Side-chain substitutions in a minibinder against a cupin protein

Our target is a cupin type-2 domain-containing protein from Hypocreales, or possibly one domain of it: MGLGAKTPLRRVVTYHKGATSALLSDSELQPVSAFASDAVTLWQNSKYPAELVDKDPVGSTPVIYTPGSLIRVVDFPANSKGHNHRTASLDYGIVFEGELELVLEDGSRTIVRAGDLVVQQATMHQWNNLTDKPARVIFVLLASERTVNGVDVGEVGVPEKYLPQH

Our starting design is a three-helix minibinder of 84 residues: NIREILKEELEEAQEWYQEEQAEAEEELKEEKGEGGEAIEQFEENQEAQEESQEELMDQVDEPPPDATEEELRWFLFSLITAPQ

In silico complex, binder last:
Amino acid sequence: MGLGAKTPLRRVVTYHKGATSALLSDSELQPVSAFASDAVTLWQNSKYPAELVDKDPVGSTPVIYTPGSLIRVVDFPANSKGHNHRTASLDYGIVFEGELELVLEDGSRTIVRAGDLVVQQATMHQWNNLTDKPARVIFVLLASERTVNGVDVGEVGVPEKYLPQH
Amino acid sequence: NIREILKEELEEAQEWYQEEQAEAEEELKEEKGEGGEAIEQFEENQEAQEESQEELMDQVDEPPPDATEEELRWFLFSLITAPQ
Repeated sequence: MGLGAKTPLRRVVTYHKGATSALLSDSELQPVSAFASDAVTLWQNSKYPAELVDKDPVGSTPVIYTPGSLIRVVDFPANSKGHNHRTASLDYGIVFEGELELVLEDGSRTIVRAGDLVVQQATMHQWNNLTDKPARVIFVLLASERTVNGVDVGEVGVPEKYLPQH
Repeated sequence: NIREILKEELEEAQEWYQEEQAEAEEELKEEKGEGGEAIEQFEENQEAQEESQEELMDQVDEPPPDATEEELRWFLFSLITAPQ
């Protein structure tokens, strides 16, 4: 019974129905088990300025490899270690519940808790839940530059076959 | 044959995931010691994830409609390695 909580999330989406503002949807989303964690993508777009749409775009083309963004909720099981990796994105992490350890390449370990905010600038990172309770983080990812100070900061820690070409 | 492609990709991802989890478990043992409650919980989480993987394999025979091969690969990638 030590499984992480899979608390459902409510997503309310508004849109332009002709000349008026209206609800597109009001639904409950359930994070689904992904190998290292549970996650659900709430919304995504692939352009700036963002397109305003009348259909749910979630589950289509991967957006972090185009000039776009996504918002995702991730649940970290108690006593779990995340994948040490890097993505080419500027990430805003909002710790919604629980406590996590963020480990960086320089060996630093930073504890973040509910209410704390994390900004990840395409850095190698590993998120660990060393507590006996599940944790939840809301991530907003914005596609980023892929070079900083002459160094490639593209994706690492993912088998090449899973990366989009270019 | 899209179903066969999804199956092969998911199986390869499972092997990669199992290697990652074996490394994670060794690190956790070094930090918390062997045979404690933390290791038991890690192993229970691993069993739950393996059950979830088995359920996903059963669903691979029903791929999302209208998906391209690249979208299906990315779908699997998003489930397996969520960027966080």

Every structure and binding outcome here comes from computation, with no experiment behind it.

Let's begin with the site. The target offers an aromatic loop residue, F35, which all three binder helices touch. The target's N79 and K81 supply hydrogen bonds and positive charge, while its V158, P159 and Y162 make a largely nonpolar surface. Each round alters the best design so far, which we'll call the template.

1. We start with E70→M and F77→Y in helix 3, together predicted to be neutral for binding. Position 70 has no steady partner before or after. The tyrosine keeps the phenylalanine's contacts with target V158 and Y162 and adds Y65 and L163, so there seems to be room for a hydroxyl, but the pair brings no advantage. We keep the starting design.

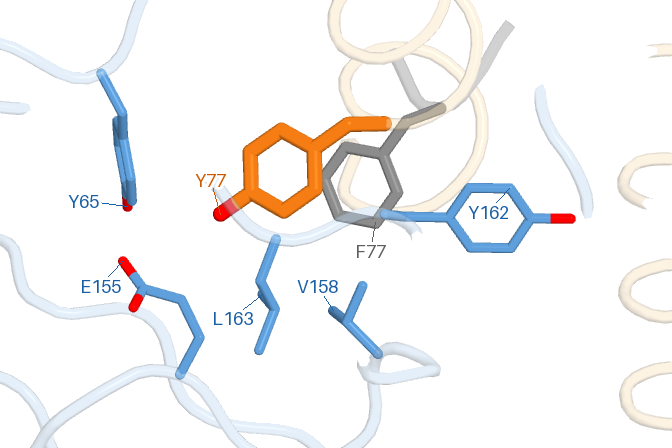
F77→Y, with the old side chain in gray, the new one in orange, and target Y65, V158, Y162 and L163 in blue. In every panel, a dashed line is a polar contact in that particular model; only those that persist from model to model count as bonds in the text.

2. E27→K against the template: weaker predicted binding. In helix 1, E27 forms a salt bridge with target K81, and with lysine there the binder can no longer be placed reliably. The likely reason is that attraction has become repulsion between two positive charges. E27 stays.

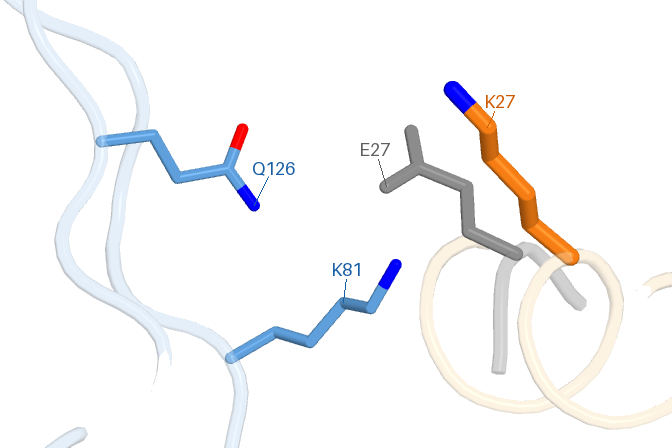
E27→K near target K81 and Q126, with the variant laid onto the earlier design's pose.

3. In silico, Q21→L should leave affinity about where it is. This helix 1 glutamine only grazes target K81, and leucine finds no lasting contact, so there is apparently little to lose or gain. The template is unchanged.

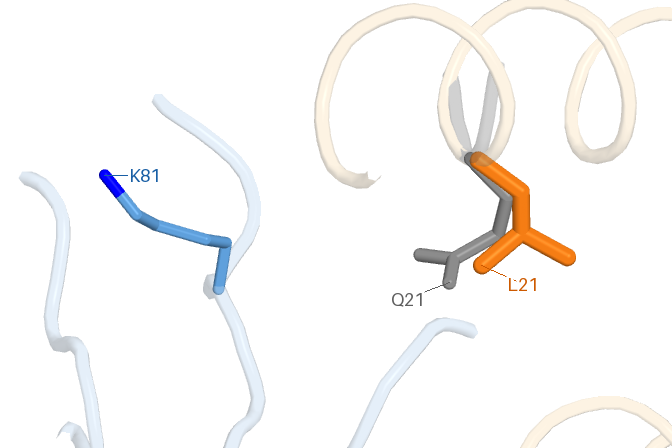
Q21→L beside target K81.

4. Applied to helix 2, N45→Y is predicted to be neutral. The asparagine hydrogen-bonds to the backbone of target A78. The larger tyrosine instead lies against target L3, G4 and P77 and bonds to D38. One set of interactions may simply pay for the other, and we keep N45.

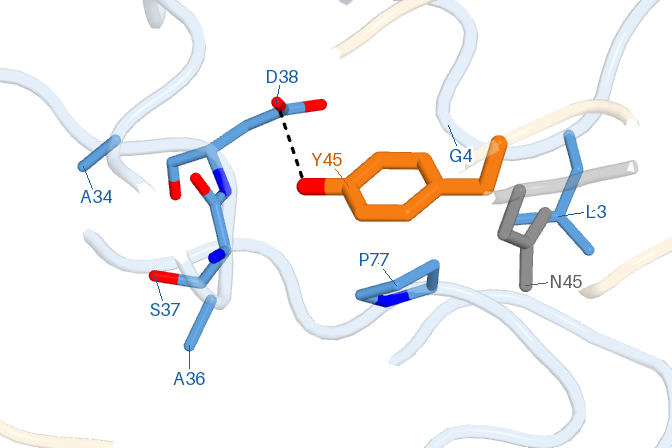
N45→Y among target residues including L3, G4, D38 and P77.

5. Q21→H against the template: computed to be roughly equivalent. Where glutamine brushes target K81, histidine rests on target F35 and hydrogen-bonds to its backbone. Meanwhile binder E31 comes close to the like-charged target E101, which might offset the gain. Q21 remains.

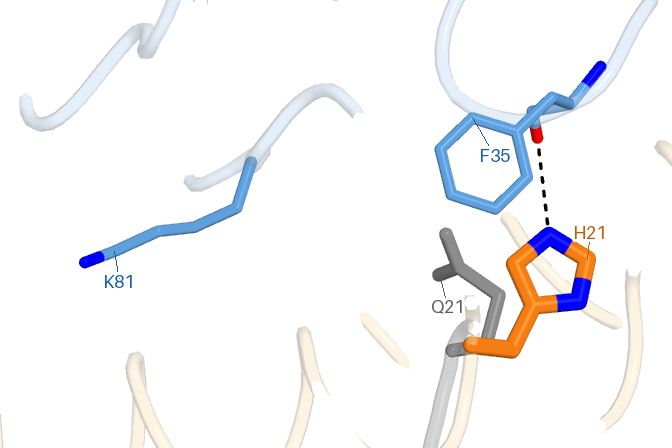
Q21→H with target F35 and K81.

6. In the model, Q41→S should make little difference to affinity. The helix 2 glutamine touches target A78 and N79 and hydrogen-bonds to the latter. Serine gives up A78 but preserves both interactions with N79, which may be why the shorter side chain suffices. We stay with the template.

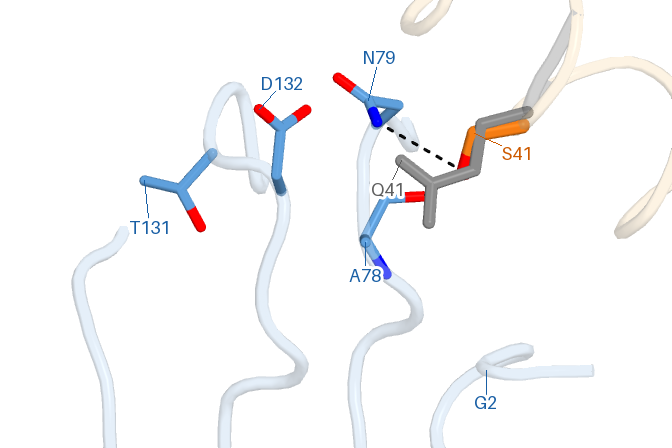
Q41→S near target A78, N79, T131 and D132.

7. In helix 3, L79→M is predicted to be neutral for binding. Leucine only skims target V32, A34 and F35, and methionine skims the last two. Exchanging one loosely engaged nonpolar side chain for another seems to matter little, so L79 stays.

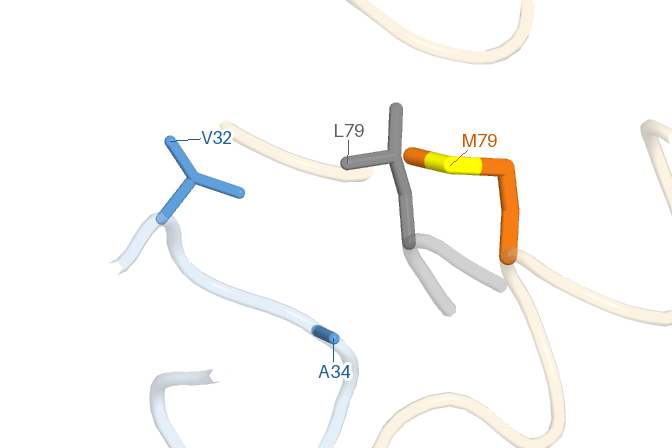
L79→M beside target V32 and A34.

8. E71→D against the template: stronger predicted binding. Neither acid makes a steady contact with the target from this helix 3 position. Elsewhere, binder A24 meets target K81, binder N45 meets target L3, and binder L28 moves from target K81 to N79. These distant shifts offer no clear explanation. D71 enters the template.

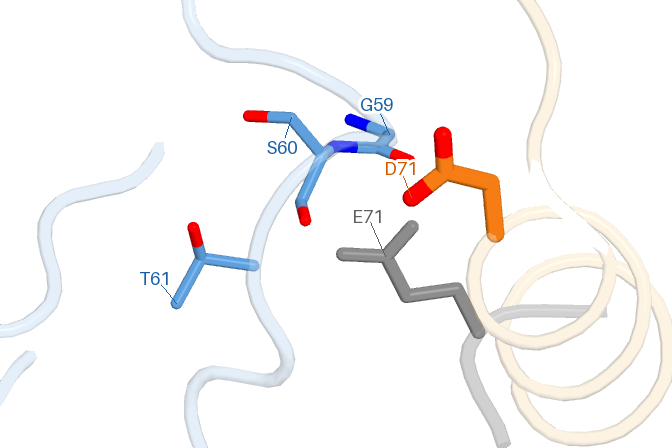
E71→D with target G59, S60 and T61.

9. In silico, F77→I with T81→S should not appreciably alter affinity. Position 77 stays hydrophobic and trades target V158 for Y162. Position 81 stays small and polar, in only glancing contact with target R72, H85 and V158, and now I64. The similar chemistry may explain the tie, and neither substitution is kept.

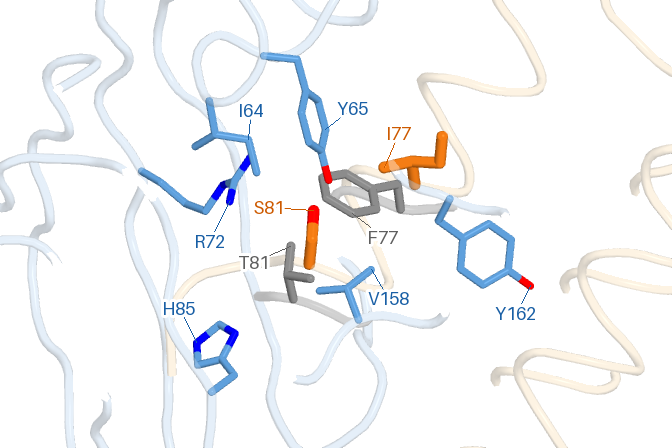
F77→I and T81→S among target I64, R72, H85, V158 and Y162.

10. Applied together, E27→D and E31→N are predicted to be detrimental to binding. Both glutamates form salt bridges with target K81, and E31 also pairs with target R109. With one shortened and the other neutralized, the model finds no dependable binding arrangement. Lost charge pairing is a plausible cause, though we can't separate the two effects. Both glutamates stay.

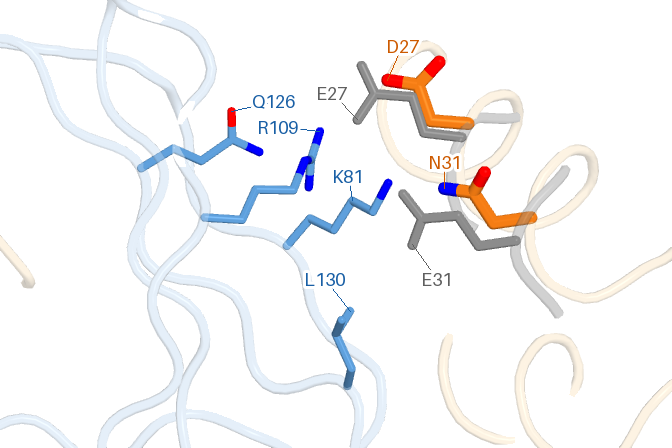
E27→D and E31→N near target K81, R109, Q126 and L130.

11. T81→V with P83→G against the template: far stronger predicted binding. At the end of helix 3, valine replaces threonine's hydroxyl with a methyl and settles against target H85, previously a marginal contact. In the tail, proline lies on target A36 and F76, whereas glycine only brushes R72, F139 and L141. Binder Q21 also gains a hydrogen bond to the backbone of target K81. Better nonpolar packing and a freer tail could both contribute, but this round can't divide the credit. We carry both forward.

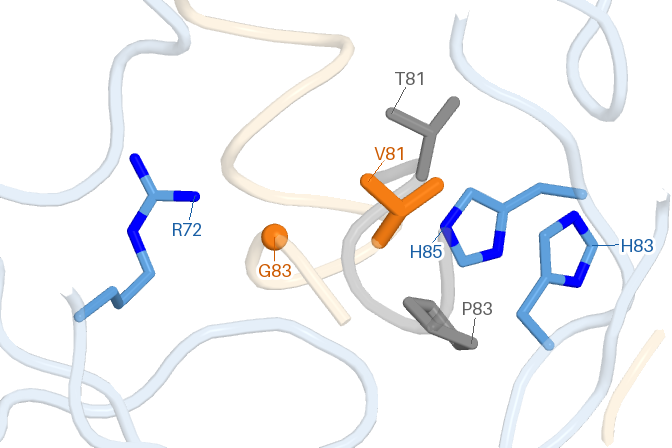
T81→V and P83→G near target R72, H83 and H85, with the old binder laid onto the new pose.

12. In the model, P63→L should raise affinity. Neither residue holds on to the target from this loop between helices 2 and 3. However, binder E55 gains hydrogen bonds to target S33 and binder K32 gains packing against target L130, while a few contacts with target F35 and L163 disappear. Perhaps removing proline's backbone constraint lets the helices settle differently. L63 joins the template.

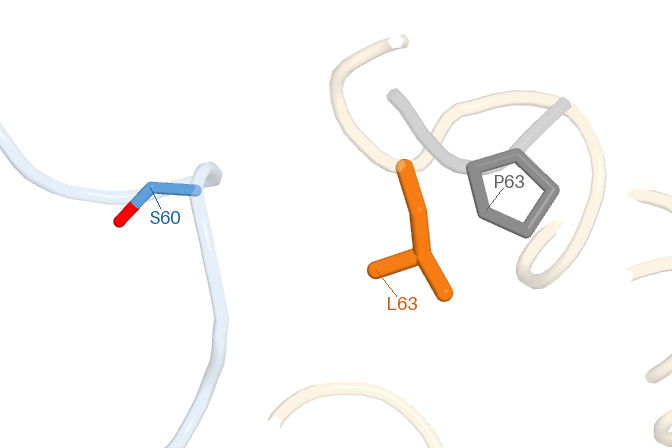
P63→L near target S60, with the old binder laid onto the new pose.

13. Applied to this template, Y17→R and E62→Y are predicted to harm binding. In helix 1, Y17 lies against target F35 and A36, while arginine touches F35 and H83. The new tyrosine at the end of helix 2 adds a backbone hydrogen bond with target S60, where glutamate has no steady partner. Binder E55 and L56 lose their hold on target S33. That loss, or the missing ring at 17, could be responsible, and we take neither substitution.

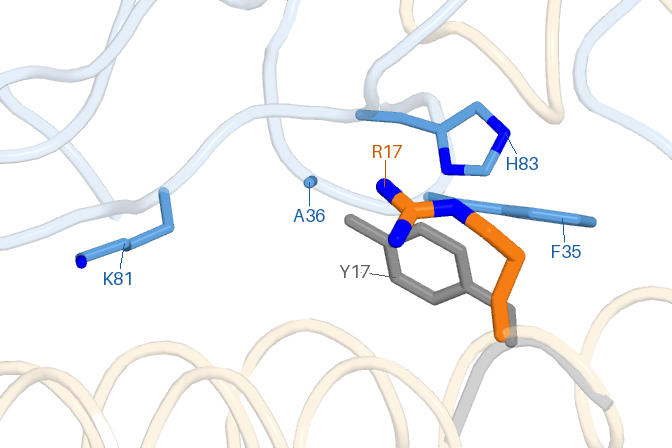
Y17→R with target F35, A36, K81 and H83.

14. G83→P against the template: computed to bind more weakly. Proline sits against target S37 and V74, which glycine hardly reaches, so closer contact is no guarantee of improvement. This reversal isolates one half of round 11 and suggests that glycine itself helps, possibly by allowing a backbone shape that proline forbids. G83 stays.

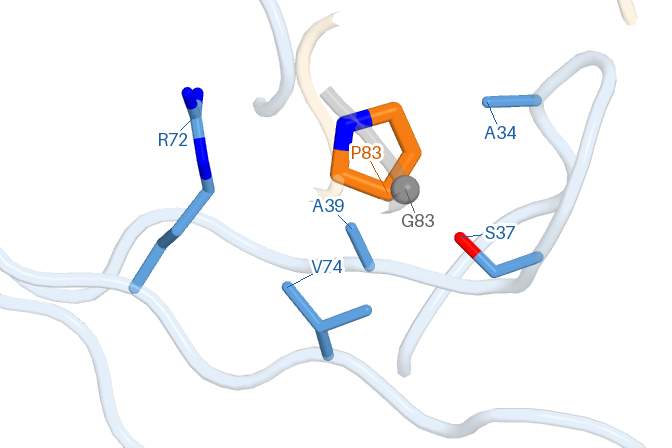
G83→P among target A34, S37, A39, R72 and V74.

15. In silico, E70→Q should leave affinity much the same. In this template E70 rests against target Q165. Glutamine keeps that contact and adds a hydrogen bond to its backbone, which may be worth little where water can compete. We keep E70.

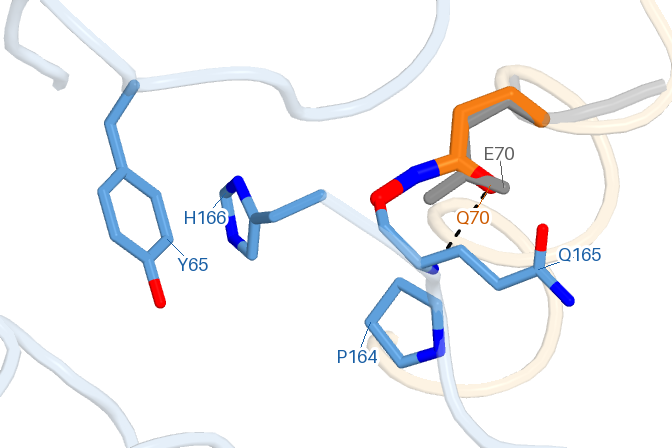
E70→Q near target Y65, P164, Q165 and H166.

16. Together, L56→Q and E70→K are predicted to be neutral for binding. In helix 2, leucine contacts target S33 and F35; glutamine keeps F35 and hydrogen-bonds to S33 and the A34 backbone. Lysine at 70 keeps target Q165 and adds H166. Losses elsewhere, including a bond from binder E55 to target S33, may cancel these gains. The template stands.

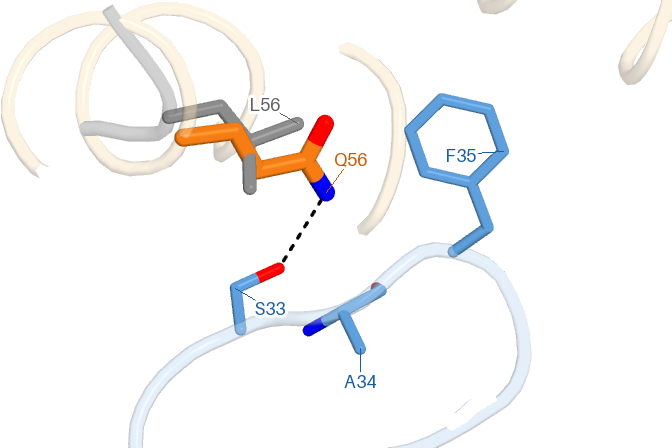
L56→Q beside target S33, A34 and F35.

The best design is therefore the template from round 12, carrying P63→L, E71→D, T81→V and P83→G. Its interface is modelled with confidence, and it is predicted to bind far better than the starting design.

Its sequence is: NIREILKEELEEAQEWYQEEQAEAEEELKEEKGEGGEAIEQFEENQEAQEESQEELMDQVDELPPDATEEDLRWFLFSLIVAGQ

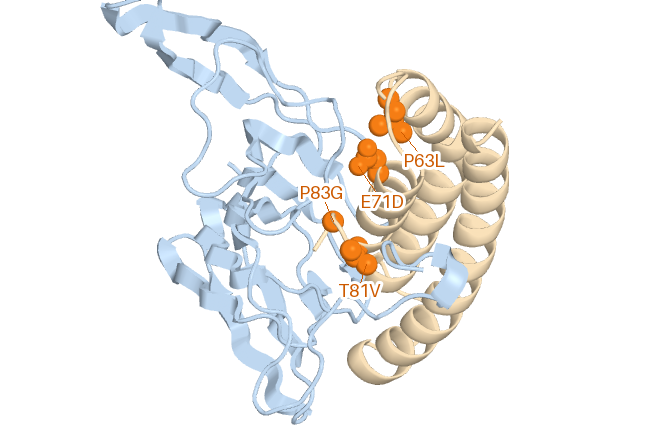
The final complex, with the target in pale blue, the binder in pale orange and the side chains that differ from the start as orange spheres.

So what does this target want? The predictions favor negative charge facing target K81, supplied by glutamates at binder positions 27 and 31. Next to these, polar side chains at binder 32 and 45 hydrogen-bond around target N79. The modelled interface also rests on aromatic and aliphatic packing: binder L10, Y17, L56, L79 and I80 gather around target F35, while binder W16, W74, L76, F77 and I80 cover the target surface from V158 to P164. Binder E55 and Q59 add hydrogen bonds at target S33.

The predicted gains come from residues with little direct contact: aspartate at binder 71, leucine at 63, and glycine at 83 alongside valine at 81, although the valine is never tested alone. Extra contacts from substitutions at binder 21, 45 and 70 bring no clear benefit. The predictions argue against proline at 63 or 83, a positive charge at 27, shortening 27 while neutralizing 31, and combining arginine at 17 with tyrosine at 62.